# A nanobody against a helical face of a TipAS domain protein

The surface covered by this nanobody was a largely helical face of a TipAS antibiotic-recognition domain-containing protein from Lachnospiraceae. It offered a patch of nonpolar side chains among many acidic residues and lysines. All structures and binding outcomes described here were computed, and none has been checked by experiment.

Target sequence, possibly one domain of the full protein: MASKRFEKGSEEWQMFREYWALCQQFWELEDNDEYWEQVIYSTNEFYKKYKENNEIFAKEIALALVDTLDKKSKKEKEP

Starting nanobody: QVQLVESGGGLVQAGGSLRLSCAASGRTFRYFAAGWFRQAPGKEREFVAAISSSGGSTYYADSVKGRFTISRDNAKNTVYLQMNSLKPEDTAVYYCAADADLEDPGDEGAYWYWGQGTQVTVSS

Predicted starting complex, target first:
């Protein structure tokens, strides 16, 4: 099975590096509007930046992060 | 994950009114803009109306301006479409959708979440 190496500086490398940073930025949940507004804004900017060449993948991982943070916040607040 | 469920559809005579509701699950919906689209049998899905996350900005297709009003209640996690002066050509399945911003309210590809649809039938 052939694999593809994502070379340093390639679009794929940049996209994963930025996605990693995005995950780290929001991993510690906050219960305020500023936090959630930034989550939606920042993930949408990530998607828009990478959608020209990676629309499907960029949209799926952007959704995955938002949905993950939403689920984490709900789990933490369950009685 | 956000889930959207439309309700309020039905059969109504021309000139009548209906109010559609879109109930959302999850904590993040109030940070999304919301839109309504519709699809008549044999036609492409088309934009109807959109509203910003705060409710401060609204957008309408030309065919519904002055007759339809979009609104939202973020405390109830719900978006509404008030449809007045209904015409037979308004007959369609109406879909609720959520978008991270309203850069292009009519761009279906920009919407992240979609509901299952509710049928509106306007008899002549």
């Amino acid at each position: 099975m052939a694999s593809k190496r994502f070379e340093k500086g390639s679009e794929e490398w940049q996209m994963f590096r930025e996605y990693w940073a995005l995950c780290q930025q929001f991993w510690e949940l906050e219960d305020n509007d500023e936090y959630w507004e930034q989550v939606i804004y920042s993930t949408n900017e990530f998607y828009k930046k990478y959608k020209e060449n990676n629309e499907i993948f960029a949209k799926e991982i952007a959704l995955a992060l938002v949905d993950t943070l939403d689920k984490k916040s709900k789990k933490e607040k369950e009685p | 994950q956000v889930q959207l469920v439309e309700s309020g559809g039905g059969l109504v005579q021309a000139g009548g009114s209906l109010r559609l509701s879109c109930a959302a699950s999850g904590r993040t919906f109030r940070y999304f803009a919301a839109g309504w689209f519709r699809q008549a049998p044999g036609k492409e899905r088309e934009f109807v109306a959109a509203i910003s996350s705060s409710g401060g900005s609204t957008y309408y297709a030309d065919s519904v301006k002055g007759r339809f009003t979009i609104s939202r209640d973020n405390a109830k996690n719900t978006v509404y479409l008030q449809m007045n002066s209904l015409k037979p050509e308004d007959t369609a399945v109406y879909y609720c959708a959520a978008d991270a911003d309203l850069e292009d309210p009519g761009d279906e590809g920009a919407y992240w979440y979609w509901g299952q649809g509710t049928q509106v039938t306007v008899s002549s």

Residues are numbered sequentially along each chain, without an antibody numbering scheme. In the starting model, the binder's CDR1 loop lay against target Asp33, Trp36, Glu37, Ile40 and Asp70. Its CDR3 loop covered target Thr43, Asn44, Ala62 and Leu63 and made polar contacts with Asn44, Lys48, Lys59 and Asp67. Each mutant was made from the running best, initially the starting nanobody, and compared with it.

Mutant 1. R27Y in CDR1, together with A100N in CDR3, was predicted to bind far worse. Binder Arg27 had formed a salt bridge with target Asp31 and a backbone hydrogen bond to Asp70, although it also lay near the like charge of Lys77. Binder Ala100 had rested against target Asn44. The mutant could not be placed reliably on the target, so its new contacts were unknown. Losing the salt bridge or crowding Asn44 could each have been costly, but the two changes could not be judged separately. Neither was kept.

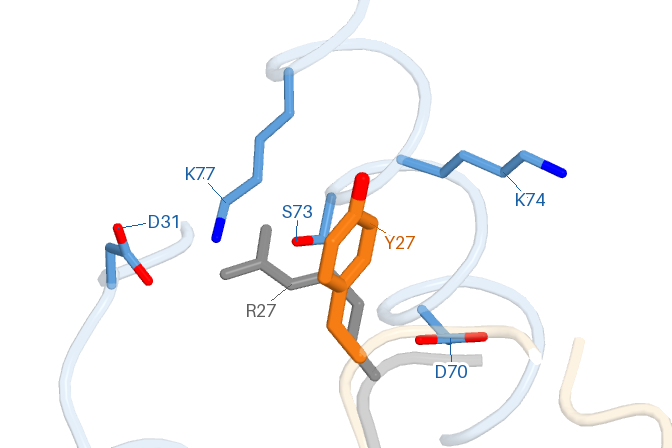
The R27Y site with target Asp31, Asp70, Ser73, Lys74 and Lys77, showing the old side chain in gray, the new one in orange and target residues in blue, as in all the close-ups. These views use one predicted model apiece and draw its polar contacts as dashes; some don't hold up in repeat predictions, and the text doesn't count them.

Mutant 2. With Y31V in CDR1, predicted affinity decreased. Binder Tyr31 had hydrogen-bonded to target Asp33 while lying against Asp33, Trp36 and Glu37. Tyrosine suits such a mixed site because it carries a polar hydroxyl at the end of a broad ring. Valine offers neither, which plausibly explained the loss, though no dependable bound structure emerged to confirm it. The starting design remained the running best.

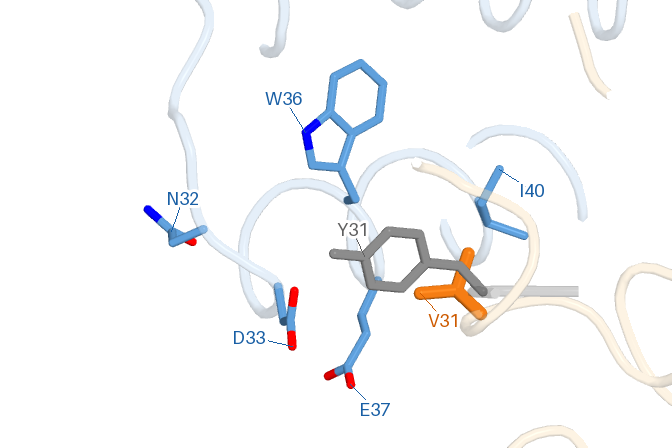
Y31V beside target Asn32, Asp33, Trp36, Glu37 and Ile40.

Mutant 3. The CDR1 change T28I was predicted to bind more tightly. Binder Ile28 touched the same target residues as threonine had, Trp36 and Asp70. Isoleucine is also branched near the backbone, but it is larger and has no hydroxyl, so it probably made a better nonpolar partner for the tryptophan ring. The gain came even though binder Arg27 lost its backbone hydrogen bond to target Asp70 and binder Trp112 lost contact with target Ala62. This mutant became the running best.

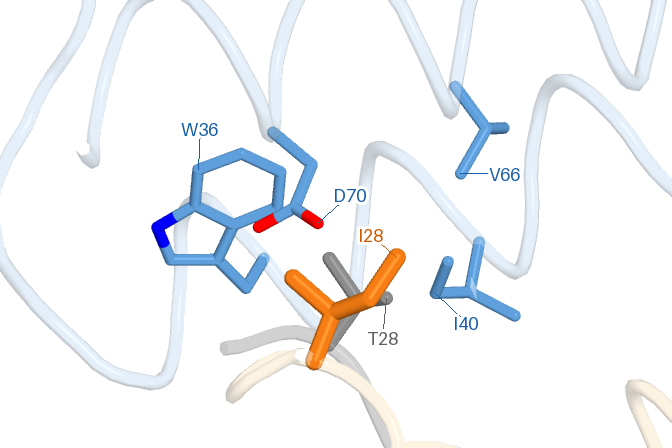
T28I with target Trp36, Ile40, Val66 and Asp70.

Mutant 4. G109S in CDR3 left predicted affinity about the same. In the running best, the backbone of binder Gly109 hydrogen-bonded to target Tyr47 and Lys59. Serine preserved those bonds and added one to target Lys51, which also gained a salt bridge with binder Asp107. Polar contacts on a protein surface must compete with water, which may be why these additions brought no net benefit here. The change was not adopted.

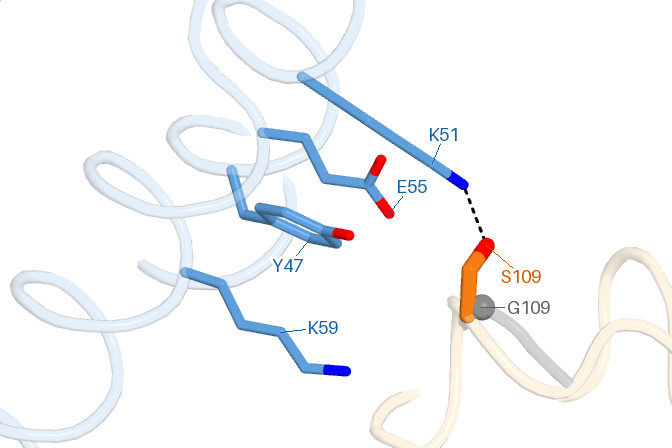
G109S with target Tyr47, Lys51, Glu55 and Lys59.

Mutant 5. The Y31L mutant, altered in CDR1, was predicted to bind more weakly. Binder Leu31 still lay against target Trp36 and Glu37 and newly touched Ile40, but both the hydrogen bond and the packing with Asp33 disappeared. Nearby, binder Ile28 lost contact with target Asp70. Nonpolar bulk apparently could not replace a side chain that also reached and bonded to the aspartate. Tyr31 was retained.

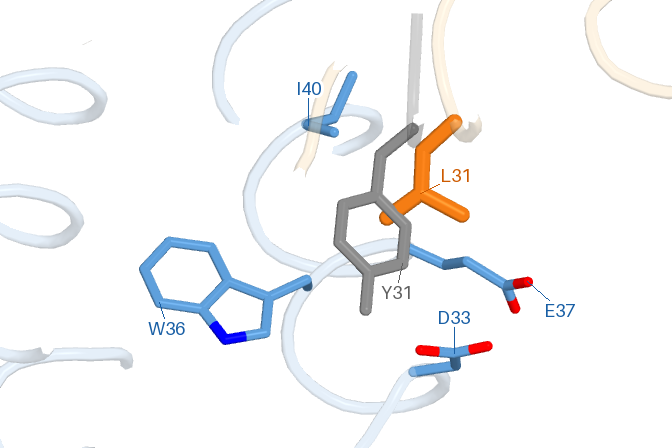
Y31L among target Asp33, Trp36, Glu37 and Ile40.

Mutant 6. Predicted affinity decreased with Y111E in CDR3. Binder Tyr111 had engaged the target through a backbone hydrogen bond to Lys59, and glutamate kept that bond. Binder Trp112 even regained contact with target Ala62, so the contacts did not explain the result. The tyrosine ring may have helped to support the loop, or further negative charge may have been unfavorable in an already acidic CDR3. The running best was unchanged.

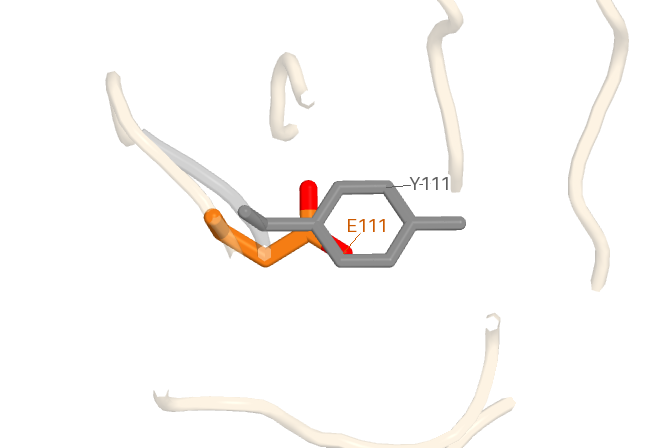
The Y111E site, with no target residue near enough to be drawn.

Mutant 7. D107G in CDR3 was predicted to bind about as well as the running best. Binder Asp107 had only grazed target Lys51, and glycine made no persistent contact with the target. Removing a charged side chain with so marginal a role seemed to cost little in this design, and the extra backbone freedom of glycine brought no evident advantage. Asp107 stayed.

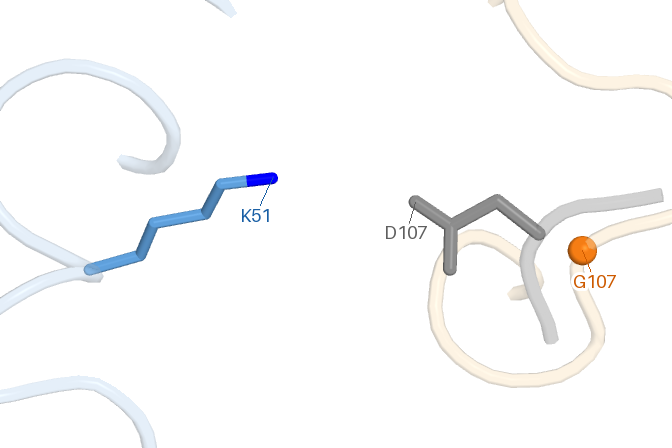
D107G near target Lys51.

Mutant 8. For W112S in CDR3, predicted affinity decreased sharply. The large indole ring of binder Trp112 had spread across target Thr43, Asn44, Leu63 and Val66, spanning two helical segments. Serine is much too small to cover that area, and modeling gave no trustworthy arrangement of the complex. The likely reading was that the tryptophan served as an anchor for CDR3. It was kept.

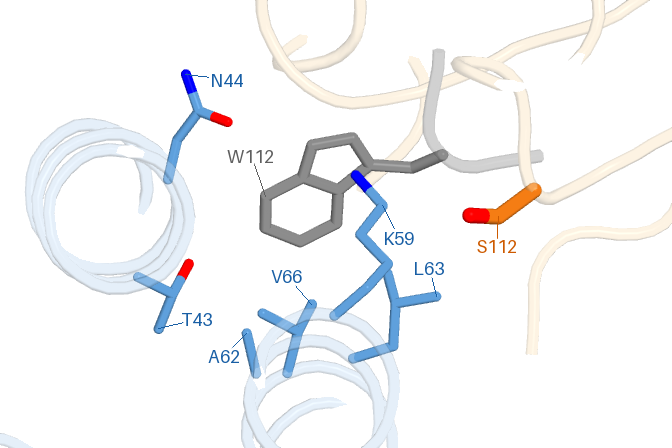
W112S with target Thr43, Asn44, Lys59, Ala62, Leu63 and Val66.

Mutant 9. Y31R in CDR1 was predicted to bind much more weakly. The change removed the contacts that the binder's tyrosine made with target Asp33, Trp36 and Glu37, and no binding mode could be assigned with confidence. Arginine might seem a natural partner for two acidic residues, but charge complementarity pays only when the geometry fits. A long, flexible cation was probably a poor substitute for a rigid ring beside Trp36. The change was discarded.

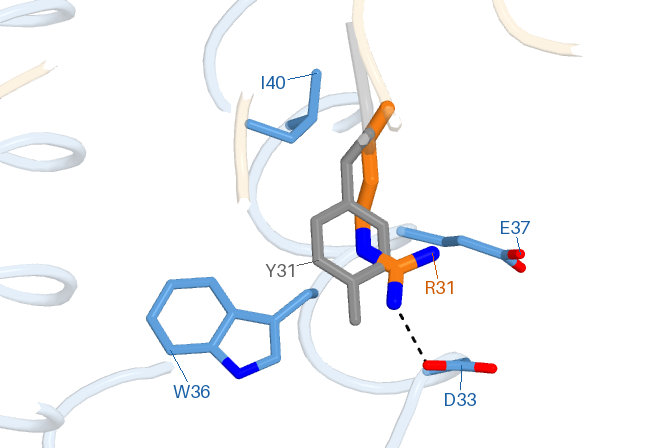
Y31R with target Asp33, Trp36, Glu37 and Ile40.

Mutant 10. With Y31I in CDR1, the nanobody was predicted to bind worse. Like leucine, binder Ile31 contacted target Trp36, Glu37 and Ile40 but gave up both interactions with Asp33. Valine, leucine, isoleucine and arginine had now all fallen short of tyrosine. Together they suggested that the site favored an aromatic ring with a well-placed hydrogen-bond donor, although they did not separate the value of the ring from that of the hydroxyl. Tyr31 again remained.

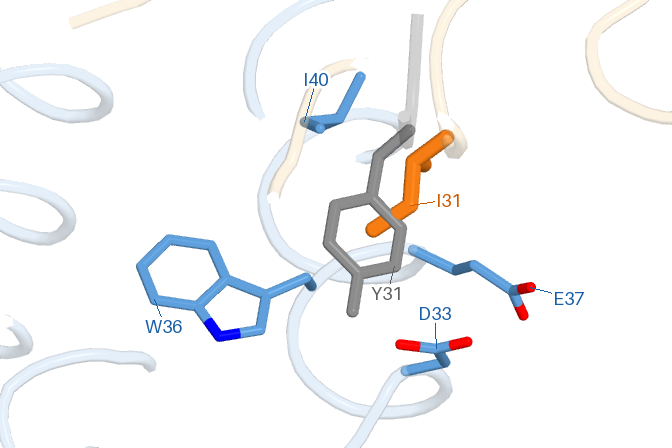
Y31I against target Asp33, Trp36, Glu37 and Ile40.

Mutant 11. The CDR3 change W112V decreased predicted affinity. Of the target residues that tryptophan had covered, Thr43, Asn44, Leu63 and Val66, valine touched only Leu63. The neighboring binder Tyr111 also lost its backbone hydrogen bond to target Lys59. The penalty was smaller than with serine, consistent with some nonpolar contact surviving, but a short side chain evidently could not span the site. The running best stood.

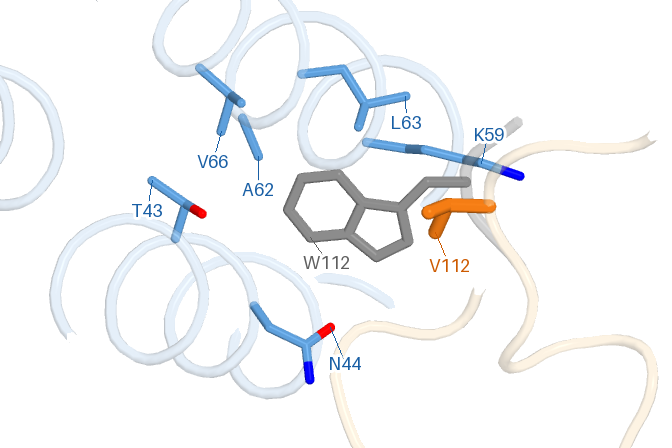
W112V with target Thr43, Asn44, Lys59, Ala62, Leu63 and Val66.

Mutant 12. Combining F32Y in CDR1 with G109S in CDR3 made little difference to predicted affinity. Binder Tyr32 lay against target Ile40 as phenylalanine had, and its hydroxyl found no target partner. Binder Ser109 again kept the backbone bonds to target Tyr47 and Lys59 and bonded to Lys51, which paired with binder Asp107. Binder Trp112 gained contact with target Tyr47 and Ala62 while leaving Val66. These rearrangements yielded no clear advantage, and the pair was not carried forward.

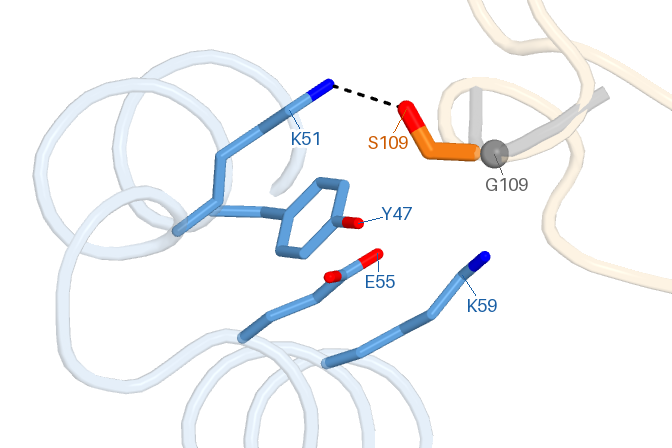
The G109S site of the double mutant, with target Tyr47, Lys51, Glu55 and Lys59.

Mutant 13. F32Y in CDR1, paired with D99L in CDR3, was predicted to bind better. Binder Tyr32 maintained the contact with target Ile40, while neither aspartate nor leucine at binder position 99 touched the target consistently. Elsewhere, binder Arg27 gained a salt bridge with target Asp70, binder Tyr31 reached target Ile40, and binder Asp107 paired with target Lys51. Binder Trp112 lost contact with target Thr43 and Val66. The benefit may have been indirect, through a shift in how the loops sat, and this comparison could not divide it between the changes. Both entered the running best.

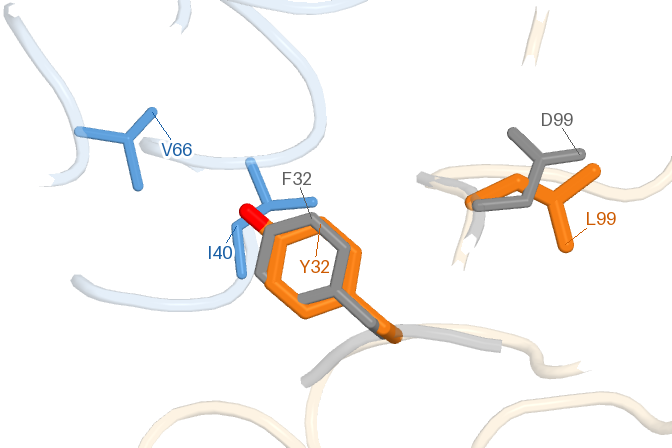
F32Y and D99L with target Ile40 and Val66.

Mutant 14. When G109S was added to CDR3 of this running best, predicted affinity increased. As before, binder Ser109 preserved glycine's backbone bonds to target Tyr47 and Lys59 and added a hydrogen bond to Lys51. The salt bridge between binder Arg27 and target Asp70 was lost. This design differed from mutant 12 only by D99L, which pointed to a contribution from binder Leu99. The leucine may have settled CDR3 so that the serine's bond became worthwhile, although the serine's own contacts looked the same as before. G109S was carried forward.

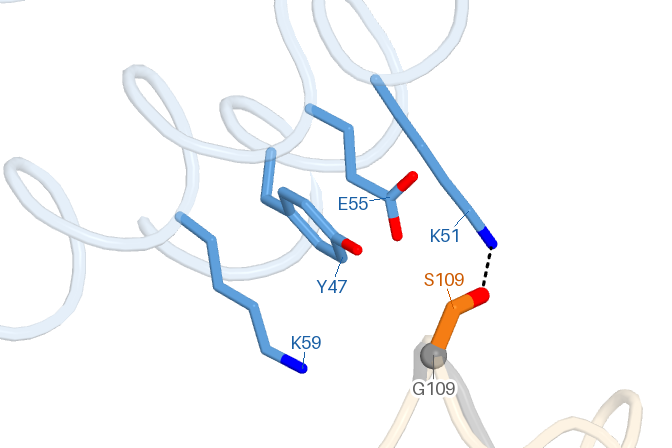
G109S in the design carrying Leu99, with target Tyr47, Lys51, Glu55 and Lys59.

Mutant 15. W112R in CDR3 was predicted to bind more weakly. Binder Trp112 by now hydrogen-bonded to target Asn44 and rested against Asn44, Tyr47, Lys59, Ala62 and Leu63. Arginine formed hydrogen bonds to target Thr43 and the backbone of Ile40, but of the earlier packing it retained only Leu63. Length and new polar bonds apparently did not compensate for the missing ring. As with serine and valine, the result suggested a need for broad, flat coverage, and Trp112 stayed.

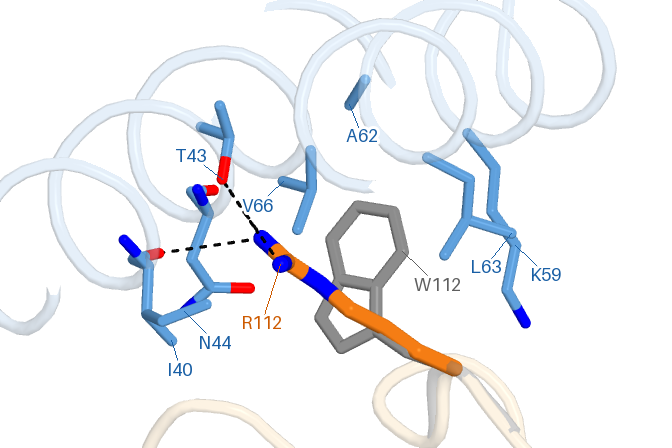
W112R with target Ile40, Thr43, Asn44, Lys59, Ala62, Leu63 and Val66.

Mutant 16. Predicted affinity decreased for the CDR3 change Y113W. Binder Tyr113 had lain against target Leu63 and hydrogen-bonded to Asp67. Tryptophan kept the first contact but lost the second, probably because its ring nitrogen could not occupy the position of the tyrosine hydroxyl. Binder Gln1, in the framework, also lost contact with target Asp67, and binder Tyr31 no longer touched target Ile40. The change was not kept.

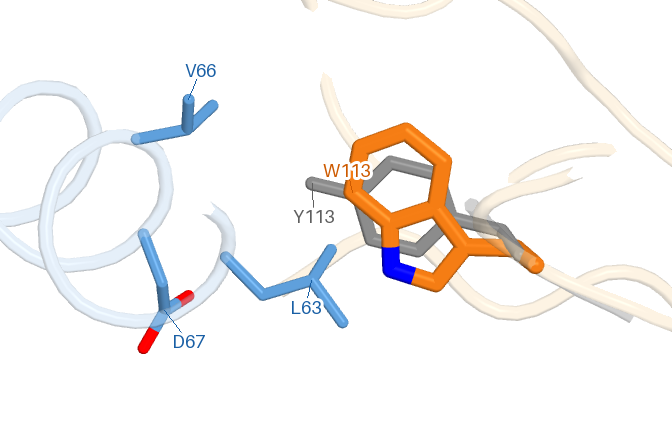
Y113W beside target Leu63, Val66 and Asp67.

Mutant 17. The Y111W mutant, altered in CDR3, was predicted to bind far worse. The backbone hydrogen bond from binder position 111 to target Lys59 survived, while binder Trp112 exchanged its contact with target Lys59 for one with Thr43. So modest a shift did not account for the size of the loss. Since both glutamate and a larger aromatic residue fared worse, tyrosine may have had a particular fit within the binder that supported the loop. It was retained.

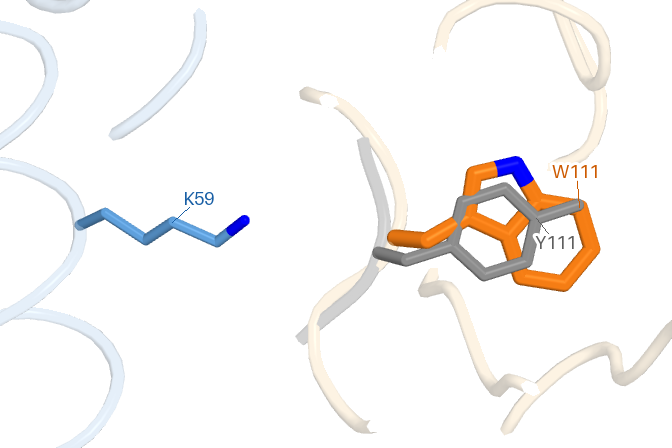
Y111W near target Lys59.

The best design overall was mutant 14, which carried T28I, F32Y, D99L and G109S. It was predicted to bind far better than the starting nanobody, and its interface was modeled with confidence.

Final nanobody: QVQLVESGGGLVQAGGSLRLSCAASGRIFRYYAAGWFRQAPGKEREFVAAISSSGGSTYYADSVKGRFTISRDNAKNTVYLQMNSLKPEDTAVYYCAALADLEDPGDESAYWYWGQGTQVTVSS

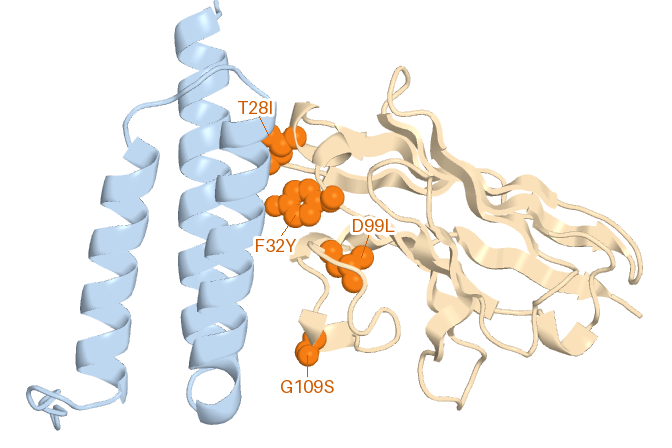
The whole final complex, with the target in pale blue, the binder in pale orange and the side chains that differ from the start as orange spheres.

The predictions favored a binder that met this target with well-fitted aromatic side chains. Binder position 112 called for tryptophan, bonded to target Asn44 and spread over Tyr47, Lys59, Ala62 and Leu63. Positions 31 and 113 called for tyrosines, each combining ring packing with a hydrogen bond to a target aspartate, Asp33 and Asp67 respectively. Beside target Trp36, nonpolar isoleucine was preferred to threonine at binder position 28, while either phenylalanine or tyrosine at position 32 covered target Ile40.

Around these contacts, the final model paired binder Arg30 with target Asp33, binder Asp101 and Glu103 with target Lys48, and binder Asp107 with target Lys51. The first three were never varied, and Asp107 seemed dispensable in an earlier design. Serine at binder position 109 helped only once Tyr32 and Leu99 were both present. The predictions argued against aliphatic or positively charged replacements at binder position 31, small or positively charged ones at 112, tryptophan at 113, and the pairing of R27Y with A100N. They also favored leaving binder Tyr111 in place, even though it held the target only through its backbone.